Interviewer: The target is ADP-ribose pyrophosphatase: MYITDEMLKGVEKKYGSPKVIELAYEVDEDEFKIMKYSMRNNRAHDVTFIIEKDEEIAVIRKSSHPPGVYRIPSGGVELGEEFDAGLKREACEETGLRVEILRYLLRIEACFTSNSQHQRWRSYILRTRWVSGEIEPRDRKEIEEARWVTLDDLCGRIRTKMLESTSGGLHYRVALTDAAIDELLKSREKV

The starting design is a 76-residue minibinder: MVELEEIRPDDDPTPEDEEEARRAAREAAEALARGELPRFSAPPRGRPMVAVSRPEDGVTLMIITRSGRTIFLAVR

Modelled complex:
């Protein structure tokens, strides 16, 4: 099991308890098959991290994305890997940045459905802060670009590009990002 | 009855978005009463996106209308 309840209790103790949301997302059969194919080694989770530097947030563009499509970075924790280490490794691989984890914002309990089939998925969203490094992906096979954007861009034109796509995965990312930004803003206002 | 709990500061939903959100909220409440989650989909189905949060003693919905507006609603 990639992420255990014991690991999550440790994350919550260090970084706070997340908001939990549930959603069911209906996809067509072809997209469901693509999703199932991508779940090699039974990994059904992602760790998504908002990296803040001053007034900006890091986003990436995957080589498989349509032109102009960006999202906040996301990756998986490997078997036997500590949660913090996995997040920091993915941040470095996707953006070249070293980060500090500030708060566990959100967990999404997703269920992707097609006809009578379903597949559960979990997304864990954490708030982080840039510590060092220049923004540039190290995993150039999968990540075409990483860059800093404003929150207005993330919630505006970047969000619109994801929503305009026909990709159910990107639409899921719109919902994830909306919920995550709502929690981020609450986190910024805490004393 | 569905009540608006919170709208993002830069959201200015049209009456059509609010009516769509209220309809989706009623459908979500019915699904929840059956022990199911509300469903959404990308094209061609074109339904609003709905996510359910269950704080301590209530239910809150995040609805993304087909126009792309996000509306948060409390259920009862």
């Amino acid at each position: 099991m990639y992420i255990t309840d014991e690991m999550l209790k440790g994350v919550e103790k260090k970084y706070g308890s997340p908001k939990v949301i549930e959603l069911a997302y209906e996809v067509d059969e072809d997209e469901f098959k693509i999703m199932k194919y991508s779940m090699r080694n039974n990994r059904a989770h992602d760790v998504t991290f908002i990296i803040e530097k001053d007034e900006e947030i890091a986003v990436i563009r995957k080589s498989s994305h349509p032109p102009g499509v960006y999202r906040i970075p996301s990756g998986g924790v490997e078997l036997g890997e500590e949660f913090d280490a996995g997040l920091k490794r993915e941040a470095c691989e996707e953006t070249g940045l070293r980060v500090e984890i500030l708060r566990y914002l959100l967990r999404i309990e997703a269920c992707f459905t097609s006809n009578s089939q379903h597949q559960r998925w979990r997304s864990y969203i954490l708030r982080t802060r840039w510590v060092s490094g220049e923004i540039e992906p190290r995993d150039r096979k999968e990540i075409e670009e990483a860059r800093w954007v404003t929150l207005d861009d993330l919630c505006g034109r970047i969000r619109t590009k994801m929503l305009e796509s026909t990709s159910g995965g990107l639409h899921y990312r719109v919902a994830l990002t909306d919920a995550a930004i709502d929690e981020l803003l609450k986190s910024r206002e805490k004393v | 009855m569905v009540e608006l709990e919170e709208i993002r500061p830069d959201d200015d939903p049209t009456p059509e978005d609010e009516e769509e959100a209220r309809r989706a909220a009623r459908e979500a409440a019915e699904a929840l009463a059956r022990g199911e989650l509300p469903r959404f989909s990308a094209p061609p189905r074109g339904r609003p996106m709905v996510a359910v949060s269950r704080p301590e003693d209530g239910v809150t919905l995040m609805i993304i209308t087909r126009s792309g507006r996000t509306i948060f609603l409390a259920v009862r």

Where do they meet?

Designer: Every structure and outcome here is predicted, and none is measured. The binder's Phe40 and Val52 pair backbone to backbone with a target strand spanning Lys19 to Glu26. Nearby, binder Met62, Ile64 and Phe72 rest against a helical surface that includes target Ala175, Asp178 and Asp182.

Interviewer: Is Ser53Met + Arg54Lys in the binder likely to hurt the interaction?

Designer: Yes, it likely does. On the binder's second strand, Met53 trades serine's hydrogen bond to the target's Val20 backbone for packing against Lys19 and Ile21. Lys54 keeps the salt bridge to target Glu22 and adds backbone pairing with Val20. However, binder Met62 and Ile64 lose contact with target Asp178 and Val174 respectively, which may outweigh the gains. The starting design remains the template, the best so far, on which each step builds.

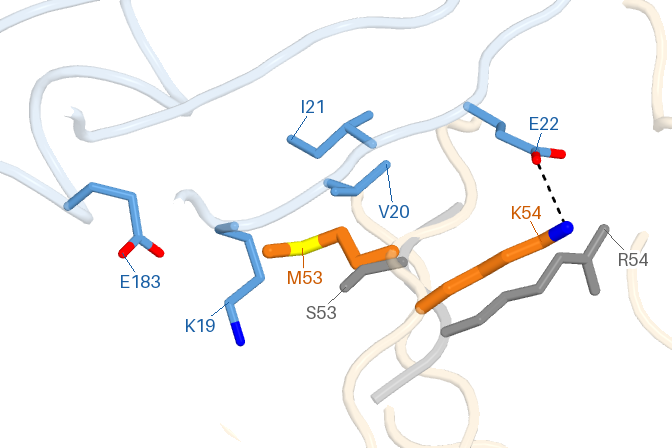
Ser53Met + Arg54Lys, with old side chains gray, new ones orange and target residues, including Lys19 to Glu22, blue. Dashes in these pictures mark polar contacts in a single prediction; some don't hold up in repeat predictions, and the text doesn't count them.

Interviewer: Is Glu6Asp + Met62Leu predicted to bind more tightly than the template?

Designer: No, predicted binding is weaker. Binder position 6 makes no lasting contact either way. Met62, on the third strand, spans target Ala175, Asp178 and Ala179, whereas leucine reaches only Ala179. Methionine's longer, flexible side chain probably fits this surface better.

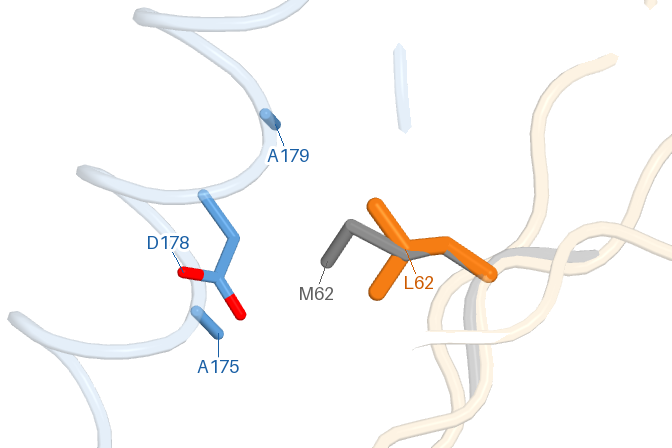
Met62Leu beside target Ala175, Asp178 and Ala179.

Interviewer: Is Ser41Phe + Ser53Trp an improvement?

Designer: No, it is a large predicted setback. Loop residue Ser41 originally grazes target Tyr25 and Glu26, while Ser53 bonds to target Val20. Bulky rings may not fit, but the variant cannot be placed reliably, so contacts offer no explanation.

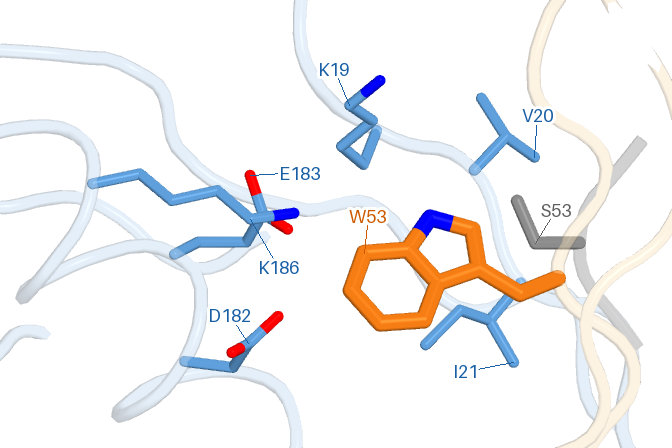
Ser53Trp with target residues including Lys19, Val20 and Ile21.

Interviewer: Does Asp10Leu + Asp11Thr bind more tightly or more loosely?

Designer: More tightly, by prediction, so it becomes the template. Neither loop aspartate holds a steady contact. Now Leu10 lies against target Asp178 and Thr11 brushes target Arg159, although binder Met49 and Ile64 lose contact with target His171 and Val174 respectively. Added packing and less negative charge near an acidic surface could both help.

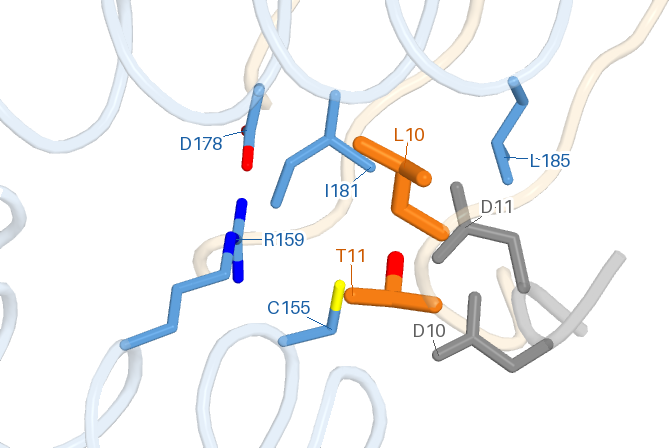
Asp10Leu + Asp11Thr near target Arg159, Asp178 and Ile181, with the old binder laid onto the new pose.

Interviewer: Does Val52Arg + Met62Lys undermine what the template does well?

Designer: Yes, severely, in the prediction. No trustworthy pose emerges. In the template, Val52 pairs with the backbone of target Glu22, and Met62 covers target Ala175, Asp178 and Ala179. Burying a charge against those alanines could be costly, but either mutation may be responsible.

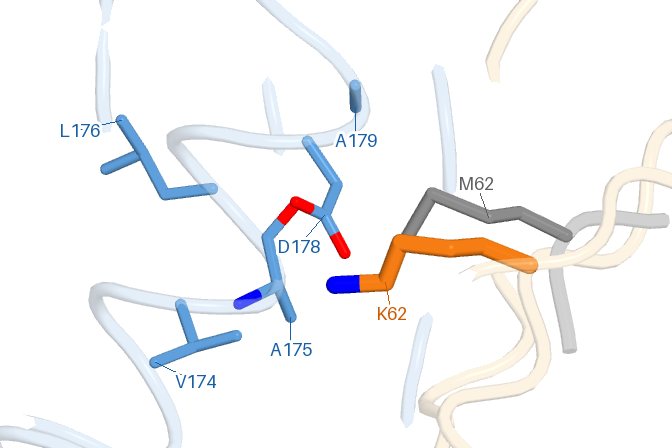
Met62Lys near target Ala175, Asp178 and Ala179, with the variant laid onto the earlier design's pose.

Interviewer: Is Phe40Tyr + Arg54Ala likely to hurt?

Designer: Yes, it is expected to. The binder's Phe40 nestles against target Leu23, Ala24 and Tyr25 and pairs with the Glu26 backbone, while tyrosine merely skims Ala24. Its hydroxyl may suit this nonpolar patch poorly. Ala54 gains backbone pairing with target Val20 but gives up the Glu22 salt bridge, another plausible cost.

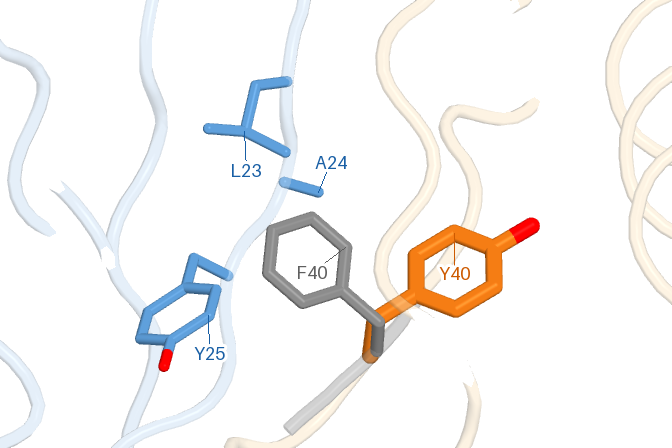
Phe40Tyr beside target Leu23, Ala24 and Tyr25.

Interviewer: Does Ala51Leu + Pro55Glu bind more tightly than the template?

Designer: Yes, modelled binding is tighter, and both mutations carry forward. On the second strand, Ala51 reaches only target Leu23. Leucine also reaches Ile21 and Ala175, apparently filling hydrophobic space between the target's strand and helix. Glu55 lightly touches target Lys19, where proline has no steady contact. The binder's loop also gains: Ser41 hydrogen-bonds to target Glu26, and Ala42 pairs with that residue's backbone and meets target Val27.

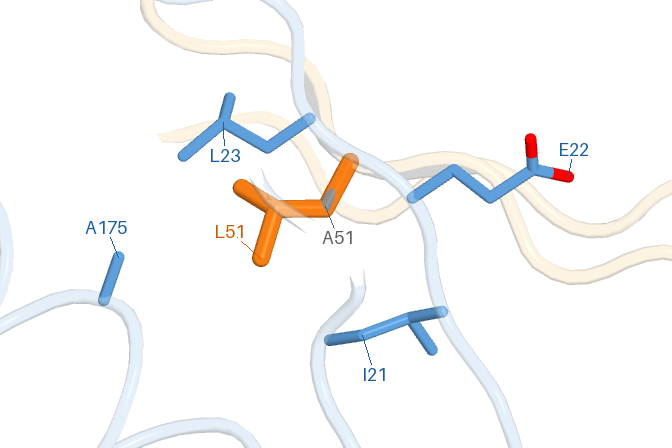
Ala51Leu among target Ile21, Glu22, Leu23 and Ala175.

Interviewer: Is Leu10Arg + Ser53Leu an improvement?

Designer: No, it is predicted to lose ground. Arg10 leans on target Ile181, whereas Leu10 has no steady contact in this template. Leu53 packs against target Ile21, replacing serine's glancing contacts, and binder Arg54 gains backbone pairing with target Val20. These apparent gains leave the decline unexplained.

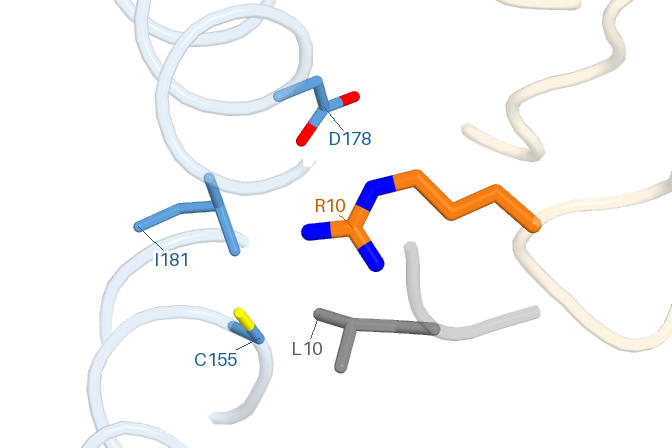
Leu10Arg near target Cys155, Asp178 and Ile181, with the old binder laid onto the new pose.

Interviewer: Does Glu20Asp + Glu56Pro bind more tightly or more loosely?

Designer: Neither; it should bind about as well, and the template stays. Binder positions 20, in the helix, and 56, in a loop, have no lasting target contact before or after. Binder Pro43 newly meets target Thr166, without evident benefit.

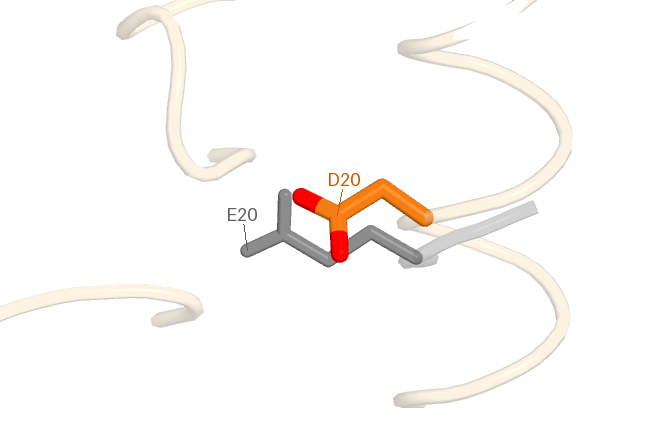
Glu20Asp, with no target residue close enough to draw.

Interviewer: Does Ala42Pro + Leu51Ala undermine the template?

Designer: No, it keeps pace in the prediction, though it is not adopted. Pro42, lacking an amide hydrogen, loses backbone pairing with target Glu26, along with packing against Tyr25 and Val27. Ala51 keeps target Ile21 and Leu23 but loses Ala175. New contact between binder Phe40 and target His171 may compensate. This cautions against crediting Leu51 alone for the earlier gain.

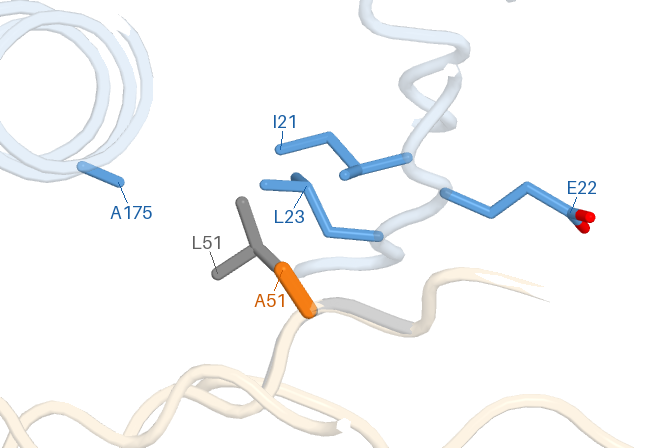
Leu51Ala among target Ile21, Glu22, Leu23 and Ala175.

Interviewer: Is Met49Phe + Arg54Asn likely to hurt?

Designer: Yes, it likely hurts a great deal. On the second strand, Phe49 touches target Tyr25 and His171 just as methionine does. Asn54 replaces the salt bridge to target Glu22 with a hydrogen bond. Losing the charge pair may matter, as may the rigid ring, but the contacts hardly explain so large a drop.

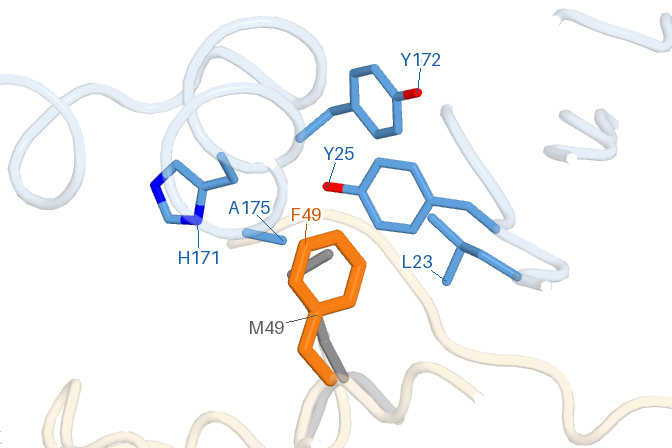
Met49Phe with target residues including Tyr25 and His171.

Interviewer: Does Pro9Tyr + Ala42Ser bind more tightly?

Designer: Yes, it is predicted to, and it becomes the template. Ser42 keeps alanine's contacts with target Tyr25, Glu26 and Val27, and its hydroxyl adds a hydrogen bond to target Glu31, although binder Met49 loses target Tyr25. The new bond is the likeliest reason. Binder position 9 has no steady contact either way, but could act indirectly.

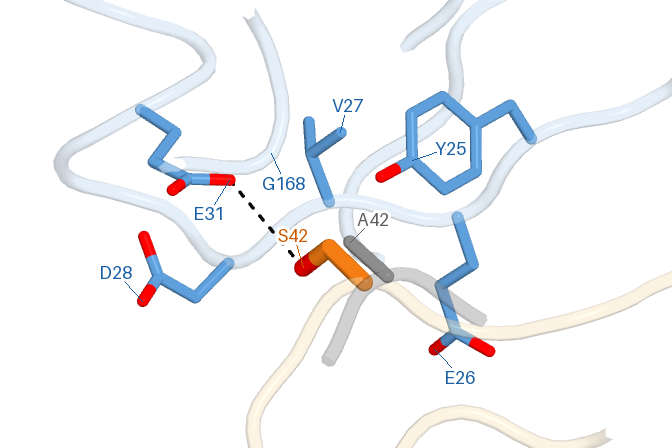
Ala42Ser with target residues including Tyr25, Glu26, Val27 and Glu31.

Interviewer: Is Arg22Leu + Ser41Gly an improvement?

Designer: No, it is predicted to be far worse. Position 22, in the binder's helix, has no steady contact with either side chain. Gly41 loses serine's hydrogen bond to target Glu26 and only grazes it and Tyr25. Glycine may also loosen the loop. Binder Pro44 and Met49 gain contact with target His171 and Tyr25 respectively, apparently too little to compensate.

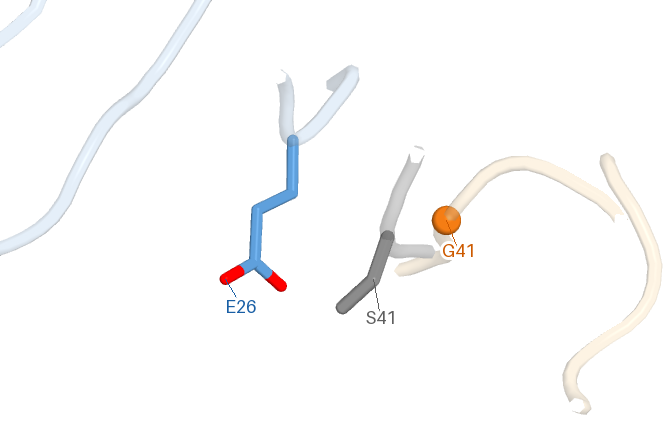
Ser41Gly beside target Glu26.

Interviewer: Does Ser41Gly + Glu56Pro bind more tightly or more loosely?

Designer: More loosely, as modelled. Gly41 again loses the bond to target Glu26, and binder Phe40 slips off target Leu23 and Tyr25. In exchange, binder Pro44 meets target His171, and binder Arg45 forms a salt bridge with target Asp28 and bonds to the Thr166 backbone. Since Glu56Pro makes no steady contact and appears in an earlier neutral pair, suspicion falls on glycine.

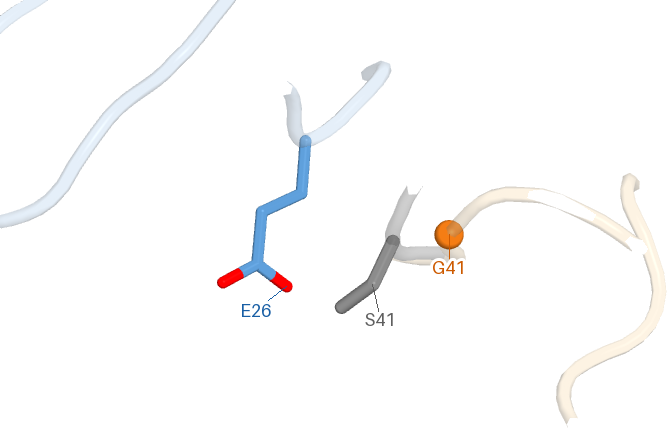
Ser41Gly with target Glu26 alongside.

Interviewer: Does Leu4Val + Arg22Leu undermine the template?

Designer: Yes, the prediction says it does. Neither position, in the binder's first strand and helix respectively, steadily touches the target before or after, so contacts cannot explain it. An effect on the binder's own fold is possible.

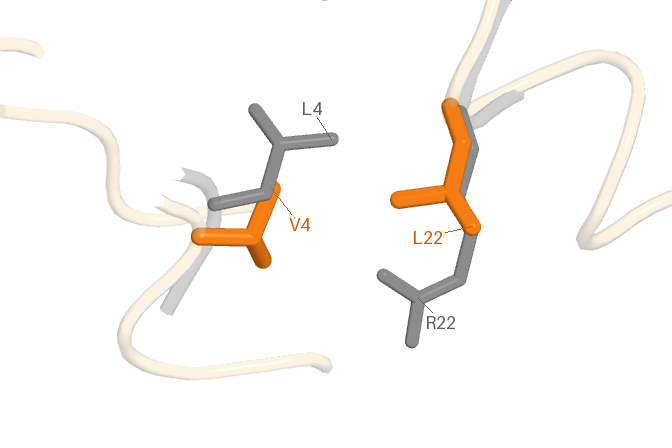
Leu4Val + Arg22Leu, with no target residue close enough to draw.

Interviewer: Which design comes out best overall?

Designer: The one carrying Pro9Tyr + Asp10Leu + Asp11Thr + Ala42Ser + Ala51Leu + Pro55Glu. It is predicted to be far better than the start, with a confidently modelled interface. Its sequence is: MVELEEIRYLTDPTPEDEEEARRAAREAAEALARGELPRFSSPPRGRPMVLVSREEDGVTLMIITRSGRTIFLAVR

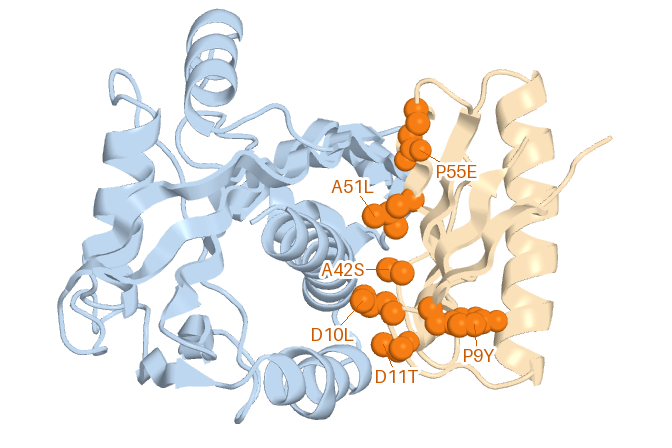
The final complex, with the target pale blue, the binder pale orange and side chains that differ from the start as orange spheres.

Interviewer: What does this target want from a binder?

Designer: Along the target's strand, the predictions favor backbone pairing from binder Phe40, Ser42 and Val52, with the Phe40 ring against target Leu23 and Tyr25. They favor small hydroxyl side chains at binder 41 and 42, bonding to target Glu26 and Glu31, and complementary charges: binder Arg54 for target Glu22, and binder Glu55 for target Lys19.

Toward the helices, they favor nonpolar side chains. Binder Leu51, Met62 and Ile64 gather around target Ala175, and binder Leu10 and Phe72 rest on target Asp178 and Asp182. Binder Thr70 adds hydrogen bonds to target Arg159 and Asp178, and binder Arg8 forms a salt bridge with target Asp182.

Because the mutations come in pairs, individual blame is uncertain. Still, the predictions favor keeping the binder's Phe40 and Arg22, and avoiding glycine or phenylalanine at 41, large side chains at 53, uncharged residues at 54, and leucine or lysine at 62.